# Fitting a helical minibinder to a carrier domain

A surface that mixes hydrocarbon, acidic side chains and exposed backbone sets a binder competing tasks: it must cover the nonpolar groups while replacing the hydrogen bonds that polar groups would otherwise make with water. The site studied here, on a carrier domain-containing protein from Rhodobacterales, posed that problem across a helical face and a neighbouring stretch of loop.

Target sequence: MSNNSSPTQKLENELLDIVADETMVERALLKPDARLEDLDIASADFVLVLLAIEEKYGIYIPVDNEISTIETVQDLLTLATQKIAEEKTE

Starting binder, 65 residues: NNEEESASERTRRRLRRRYRDLELKAETLEMLMRESRNNPGEFSYYRKFYDIVKELMEAIEELLQ

Predicted structure:
């Protein structure tokens, strides 16, 4: 069990708010196992979500191997939280 | 007084930067696909990434219209 689970939950909630704002998907529909395709989140929405996350946290999320595996809301949260955490520890 | 970049101009600049990064990725993947054409597993792996990169580039082109 990590020492930072509460800050992680807060960060994930902030990220979900960004996704809802950028995609116009109702916040309640952004469940961890929801597939982005089923939520009608298109590639353009995905790019705009990435830009919004990058601006708020001052990071850059490159398109690399990990991007090709993002299918669900949880996949997106995992990548974003990982990138934000890397900025703070490196 | 100098006027700072508007939010719309900032968004367009960030979209163009991401587009250039995707172009470079696409060029690298094209090379990797050519080098792996006799290895179907590697080729398929690079082709999958290439298709995603091109889709994102097309999406950015639409956003910049």
């Amino acid at each position: 069990m990590s020492n930072n689970s509460s800050p992680t939950q807060k960060l994930e909630n902030e990220l979900l708010d960004i996704v809802a704002d950028e995609t116009m998907v109702e916040r309640a529909l952004l469940k961890p196992d929801a597939r982005l395709e089923d939520l009608d989140i298109a590639s353009a929405d995905f790019v705009l979500v990435l830009l919004a996350i990058e601006e708020k946290y001052g990071i850059y999320i490159p398109v690399d191997n990990e991007i090709s595996t993002i299918e669900t809301v949880q996949d997106l949260l995992t990548l974003a939280t990982q990138k934000i955490a890397e900025e703070k520890t490196e | 007084n100098n006027e700072e970049e508007s939010a719309s101009e900032r968004t367009r600049r960030r979209l163009r930067r991401r587009y250039r990064d995707l172009e470079l990725k696409a060029e690298t993947l094209e090379m990797l696909m050519r080098e792996s054409r006799n290895n179907p597993g590697e080729f398929s792996y690079y082709r999958k990434f290439y298709d995603i990169v091109k889709e994102l580039m097309e999406a950015i082109e639409e956003l910049l219209q």

All complexes were modelled, and every binding outcome is a prediction drawn from them rather than a measurement.

Initially, the binder's first helix set Arg10, Arg14 and Arg18 against the target's Glu54 and Glu55, while its second helix laid Leu56, Ala59, Ile60 and Leu63 over a largely nonpolar patch. Each design was made from, and compared with, the best design so far.

## Arg14→Met, Leu56→Ser and Leu63→Phe

With Arg14→Met, Leu56→Ser and Leu63→Phe, the design ranked far lower, and no reliable complex emerged. Binder Arg14 had formed a salt bridge with target Glu54 and a hydrogen bond to the Leu51 backbone, neither of which methionine can reproduce. The two leucines had covered target Val63, Ala44 and Leu48. Any of the three replacements could have been responsible.

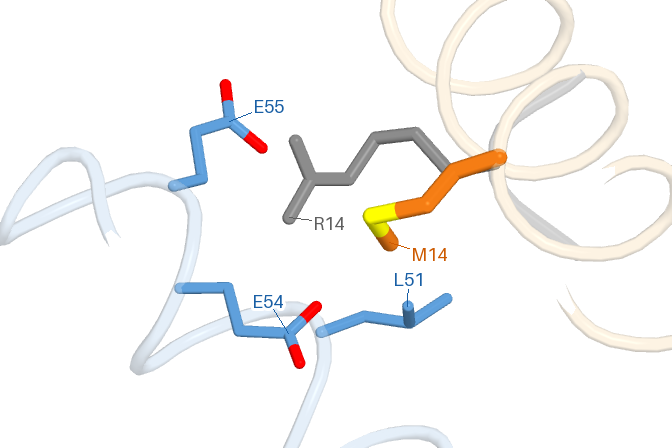
Arg14→Met laid onto the earlier pose near target Leu51, Glu54 and Glu55, with the old side chain gray, the new one orange and target residues blue. These views use one predicted model apiece and draw its polar contacts as dashes; a bond that most other predictions lack is treated as absent in the text.

## Lys48→His

Lys48→His left the ranking essentially unchanged and was not kept. Both side chains, on the binder's second helix, only grazed target Ser68, so there was apparently little interaction to lose or gain.

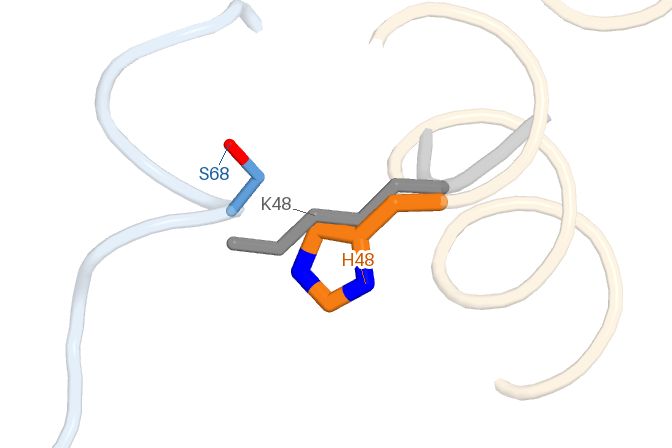
Lys48→His beside target Ser68.

## Arg14→Glu, Lys48→Trp and Leu56→Ile

The calculation strongly disfavored Arg14→Glu, Lys48→Trp and Leu56→Ile together, and could not place the binder with confidence. Glutamate put a negative charge where arginine had paired with target Glu54, making repulsion plausible. However, the bulky tryptophan and the differently branched isoleucine could also have contributed.

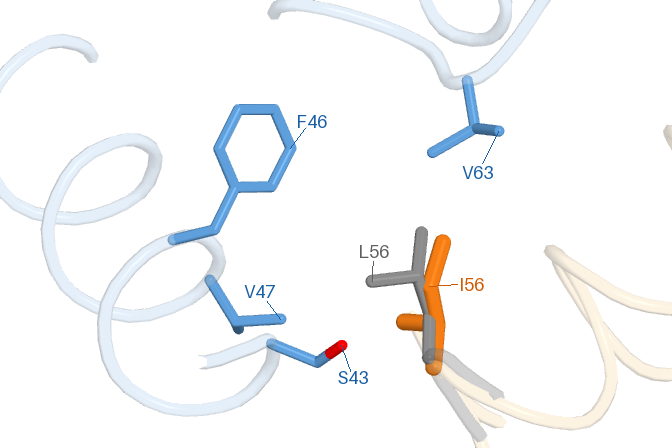
Leu56→Ile laid onto the earlier pose near target Ser43, Phe46, Val47 and Val63.

## Arg10→Glu, Lys25→Asp and Glu55→Pro

Combining Arg10→Glu, Lys25→Asp and Glu55→Pro in the binder was predicted to impair binding. Position 10 lost its salt bridge to the target's Glu55, and Asp25 merely brushed target Val63. Proline, which also tends to disrupt helices, gave up the hydrogen bond from the binder's Glu55 to target Ser43. Binder Arg14 lost its backbone hydrogen bond as well, so the cost could not be traced to one replacement.

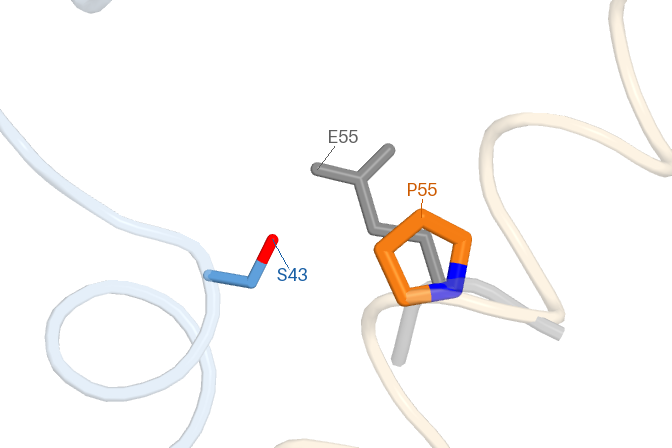
Binder Glu55→Pro beside target Ser43.

## Phe49→His

Phe49→His ranked about level with the starting design and was set aside. On the second helix, phenylalanine had rested against Asn65 in the target's loop. Histidine touched both Asp64 and Asn65, hydrogen bonding to the backbone of the former and to the latter. These bonds may only have repaid the cost of taking polar groups out of water.

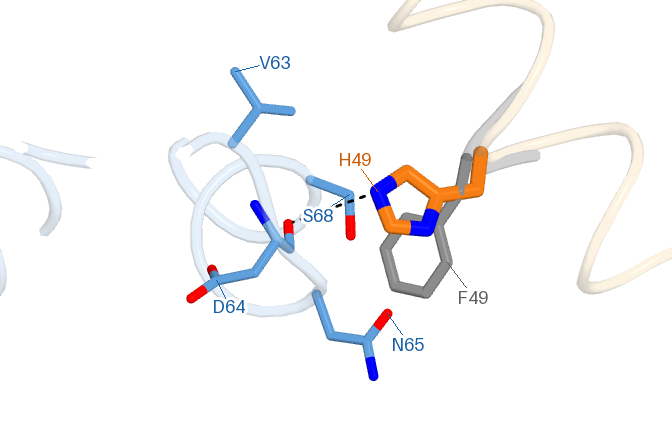
Phe49→His among target Val63, Asp64, Asn65 and Ser68.

## Lys48→Tyr

Lys48→Tyr was predicted to impair binding severely, leaving no dependable binding arrangement. The lysine's faint contact with target Ser68 does not explain this. Since histidine was tolerated and the tryptophan-containing design also fell sharply, larger rings may fit poorly here.

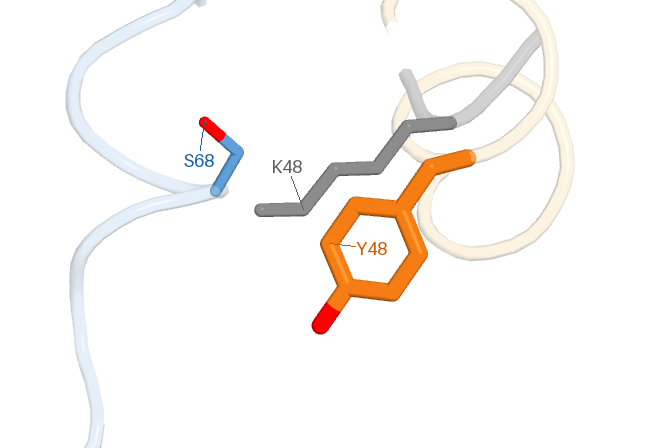
Lys48→Tyr near target Ser68.

## Leu22→Ala, Tyr45→Glu and Phe49→Asn

The combination of Leu22→Ala, Tyr45→Glu and Phe49→Asn made no appreciable difference to the ranking and was not retained. Binder position 22 lost its hold on target Val63, and position 45 lost its packing and hydrogen bond with Asn65. Asn49, meanwhile, found a hydrogen bond to target Ser68. Gains and losses may have cancelled.

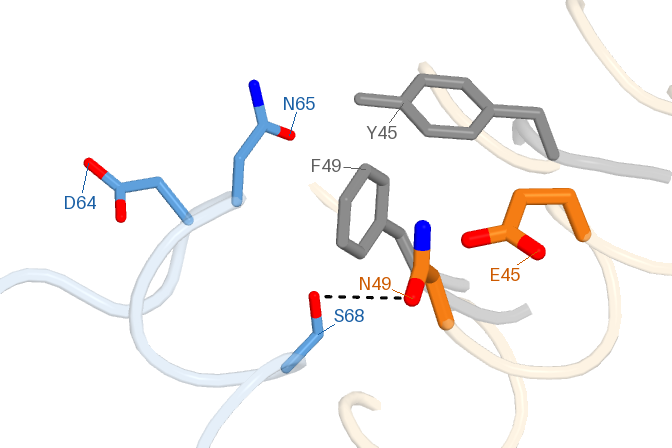
Phe49→Asn and Tyr45→Glu near target Asp64, Asn65 and Ser68.

## Phe49→Asn

On its own, Phe49→Asn ranked higher and became the best design so far. Where phenylalanine had simply leaned on target Asn65, asparagine hydrogen bonded to the backbone of Asn65, Ile67 and Ser68, and to the Ser68 side chain. Its compact amide both donates and accepts hydrogen bonds, and probably matched this segment's geometry better than histidine had.

The wider interface shifted too. Binder Arg17, Arg18 and Lys25 gained packing against target Tyr60, Leu50 and Asp64, respectively, while Arg14 and Tyr45 lost hydrogen bonds and Leu56 drew away from Val63.

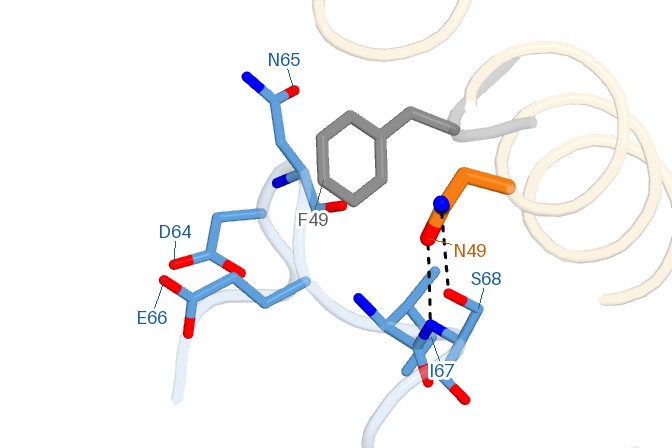
Phe49→Asn beside target Asp64, Asn65, Glu66, Ile67 and Ser68.

## Thr11→Lys, Ile52→Val and Glu55→Phe

Adding Thr11→Lys, Ile52→Val and Glu55→Phe sent the design far down the ranking, with no trustworthy complex. Binder Thr11 had scarcely reached target Leu51, Ile52 had covered Ile67 and Ser68, and the binder's Glu55 had hydrogen bonded to Ser43. Phenylalanine cannot keep that bond, although this design did not separate the three effects.

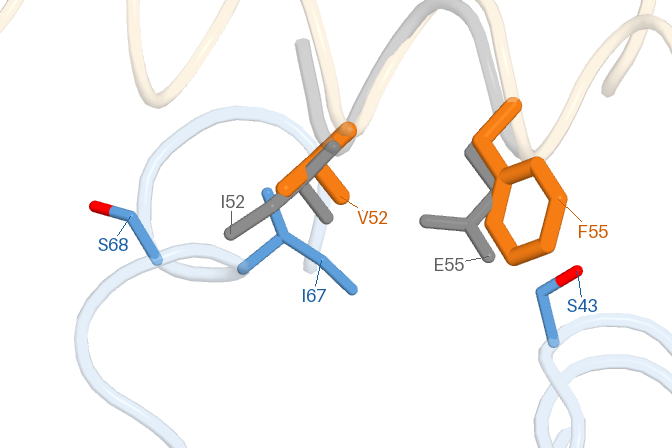
Binder Ile52→Val and Glu55→Phe with target Ser43, Ile67 and Ser68.

## Val53→Ala

Val53→Ala was disfavored by the calculation. This second-helix valine had made only a glancing contact with target Ile67, which alanine lost. Binder Asn49 also lost its packing against Ile67 and its bonds to the Ile67 and Ser68 backbone, suggesting that valine helped hold that arrangement in place.

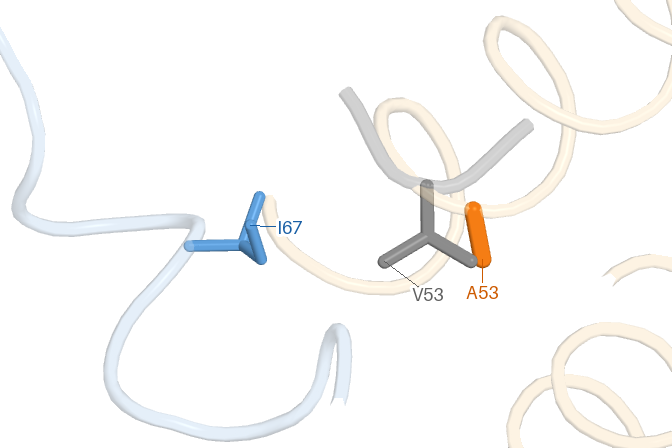
Val53→Ala near target Ile67.

## Asn49→Ser, Leu56→Ile and Ile60→Lys

A design carrying Asn49→Ser, Leu56→Ile and Ile60→Lys ranked much lower, and its position on the target was uncertain. Serine was probably too short to reproduce asparagine's bonds, isoleucine altered the shape presented to target Ser43, and lysine brought charge to a position that had covered target Val47. Each was a plausible liability.

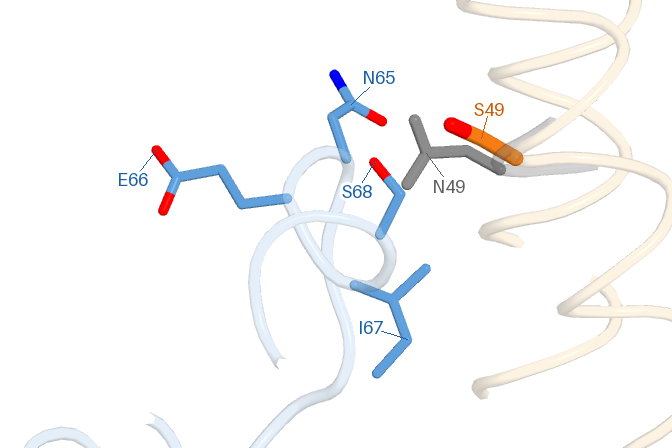
Asn49→Ser laid onto the earlier pose near target Asn65, Glu66, Ile67 and Ser68.

## Glu55→Phe

Alone, the binder's Glu55→Phe was strongly disfavored, again without a credible complex. It replaced a hydrogen-bond partner for target Ser43 with a large nonpolar ring. This replacement could therefore have sufficed for the earlier decline of the design that also carried Thr11→Lys and Ile52→Val.

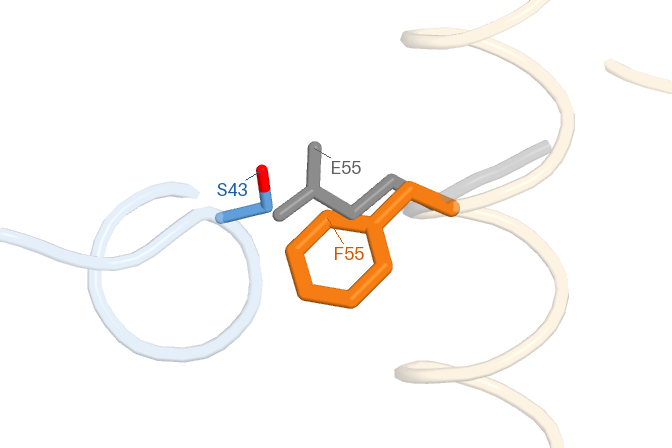
Binder Glu55→Phe near target Ser43.

## Lys25→Leu

Lys25→Leu was predicted to improve binding and joined Asn49 in the best design so far. On the first helix, lysine had lain against target Asp64 and Asn65, hydrogen bonding to the latter. Leucine surrendered that bond but extended the packing to Val63. Binder Leu29 also settled against Asn65, and Tyr45 against Glu66. Covering the nonpolar valine was apparently worth more than a flexible lysine's hydrogen bond.

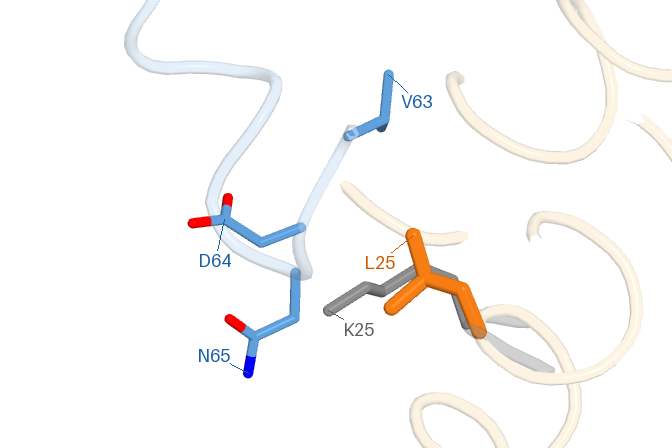
Lys25→Leu against target Val63, Asp64 and Asn65.

## Thr11→Ile, Arg18→Tyr and Leu22→Val

Thr11→Ile, Arg18→Tyr and Leu22→Val together left predicted binding much the same and were not carried forward. Binder Tyr18 lost arginine's salt bridge to target Glu54, but kept the bond to the Ile61 backbone and spread across Leu50, Leu51, Tyr60, Ile61 and Val63. Binder Arg17 took up a salt bridge to Glu54, perhaps compensating. Ile11 remained marginal, Val22 still touched target Val63, and Tyr45 slipped off Glu66.

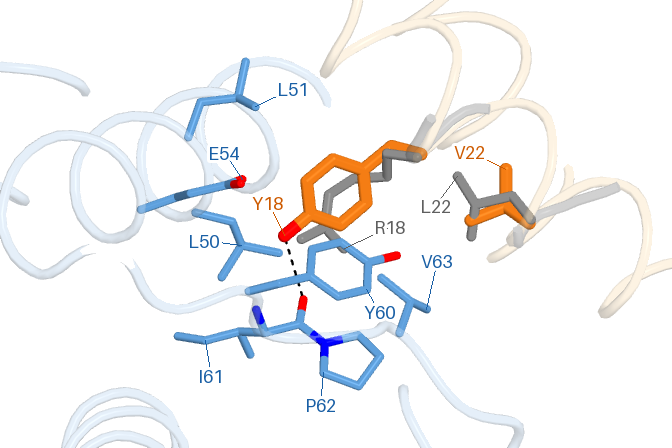
Arg18→Tyr and Leu22→Val with target Leu50, Leu51, Glu54, Tyr60, Ile61, Pro62 and Val63.

## Glu55→Phe with Leu25 present

In the Leu25 binder, Glu55→Phe ranked lower, though less drastically than before. Here both glutamate and phenylalanine only skimmed target Ser43, so a lost hydrogen bond cannot be the whole explanation. The contacts left the penalty unexplained.

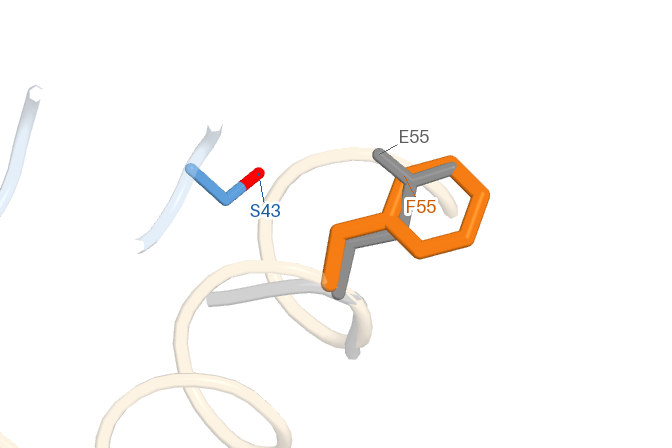
Binder Glu55→Phe beside target Ser43.

## Leu56→Gly

Leu56→Gly was predicted to weaken binding greatly. In the best design so far, this second-helix leucine spanned target Ser43 and Val63, whereas glycine hardly reached Val47. Binder Leu22 also lost contact with Val63, and Ala59 with Ser43. Removing the side chain probably left a cavity, and glycine's flexibility may have loosened the helix.

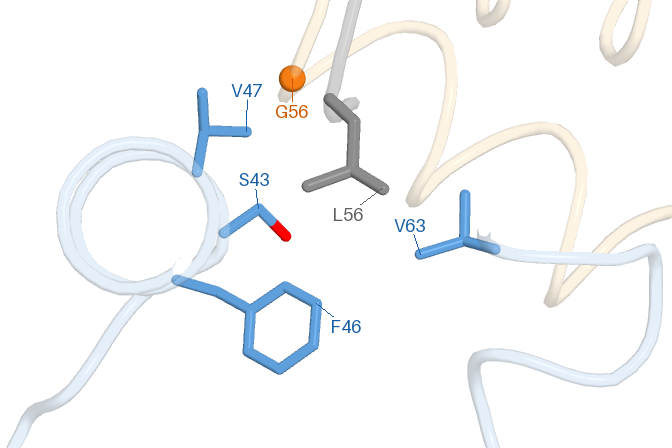
Leu56→Gly among target Ser43, Phe46, Val47 and Val63.

## Tyr45→Phe, Tyr46→His and Ile52→Val

The calculation favored Tyr45→Phe, Tyr46→His and Ile52→Val, and all three entered the best design so far. Binder Phe45, lacking tyrosine's hydroxyl, stayed against target Glu66 and also reached Thr69. The smaller Val52 preserved contact with Ile67 and Ser68, while neither residue at position 46 touched the target steadily. Closer packing may have helped, but no single replacement could be credited.

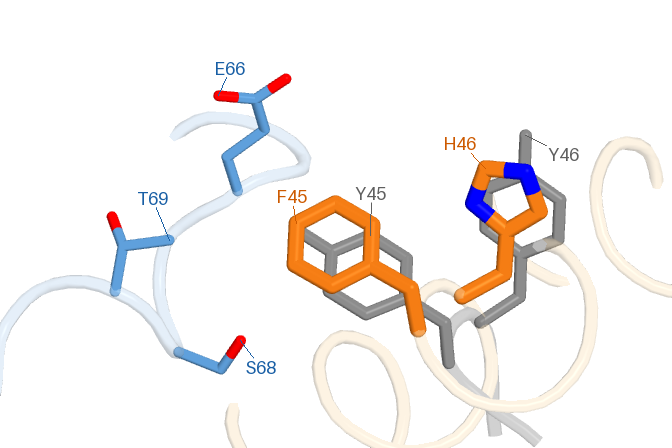
Tyr45→Phe and Tyr46→His near target Glu66, Ser68 and Thr69.

## Leu25→Phe

Leu25→Phe ranked lower and was dropped. The ring touched the same target residues as leucine, Val63, Asp64 and Asn65, but binder Leu29 lost Asn65 and Phe45 lost Glu66 and Thr69. New contacts from binder Asn49 to Ile67 and binder Glu55 to Ser43 did not make up the difference. The larger side chain may have displaced the loop from its other partners.

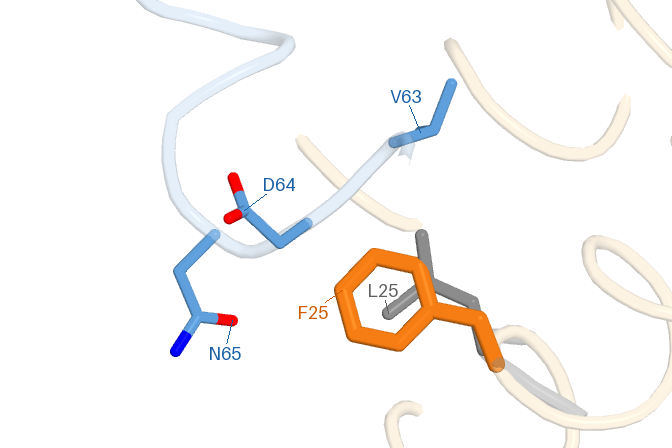
Leu25→Phe against target Val63, Asp64 and Asn65.

## What the target asked of a binder

The best design overall carried Lys25→Leu, Tyr45→Phe, Tyr46→His, Phe49→Asn and Ile52→Val. It ranked far above the start, with a confidently modelled interface.

Final sequence: NNEEESASERTRRRLRRRYRDLELLAETLEMLMRESRNNPGEFSFHRKNYDVVKELMEAIEELLQ

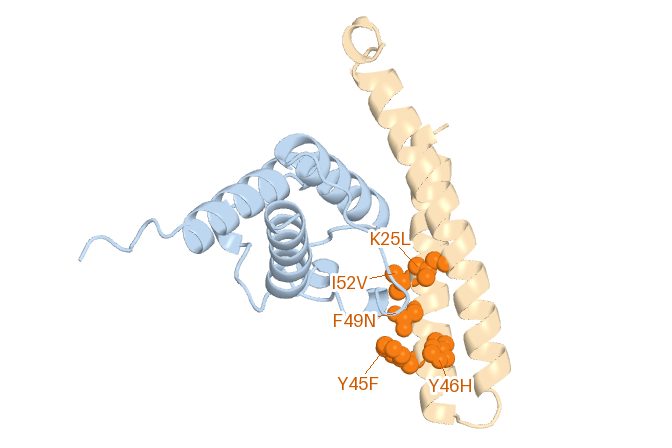
The final complex, with the target pale blue, the binder pale orange and side chains that differ from the start shown as orange spheres.

The predictions favored matching each part of the site separately. The target backbone at Asn65, Ile67 and Ser68 was best served by a small amide, binder Asn49, with Val53 nearby. Target Val63 suited aliphatic cover from binder Leu22, Leu25 and Leu56, and leucine outranked both lysine and phenylalanine at position 25. Binder Phe45 and Val52 covered the stretch from Glu66 to Thr69, while Ala59, Ile60 and Leu63 met the helical face from Ser43 to Leu48. Binder Arg10, Arg14 and Arg18 supplied positive charge opposite target Glu54 and Glu55, although they were only ever replaced in combinations, and one containing Tyr18 was tolerated.

The calculation disfavored shrinking binder Val53 or Leu56, and introducing tyrosine at position 48 or phenylalanine at 55, even though some of these positions hardly touched the target. Designs that reversed the charge at binder position 10 or 14 also ranked lower, though other replacements accompanied those changes.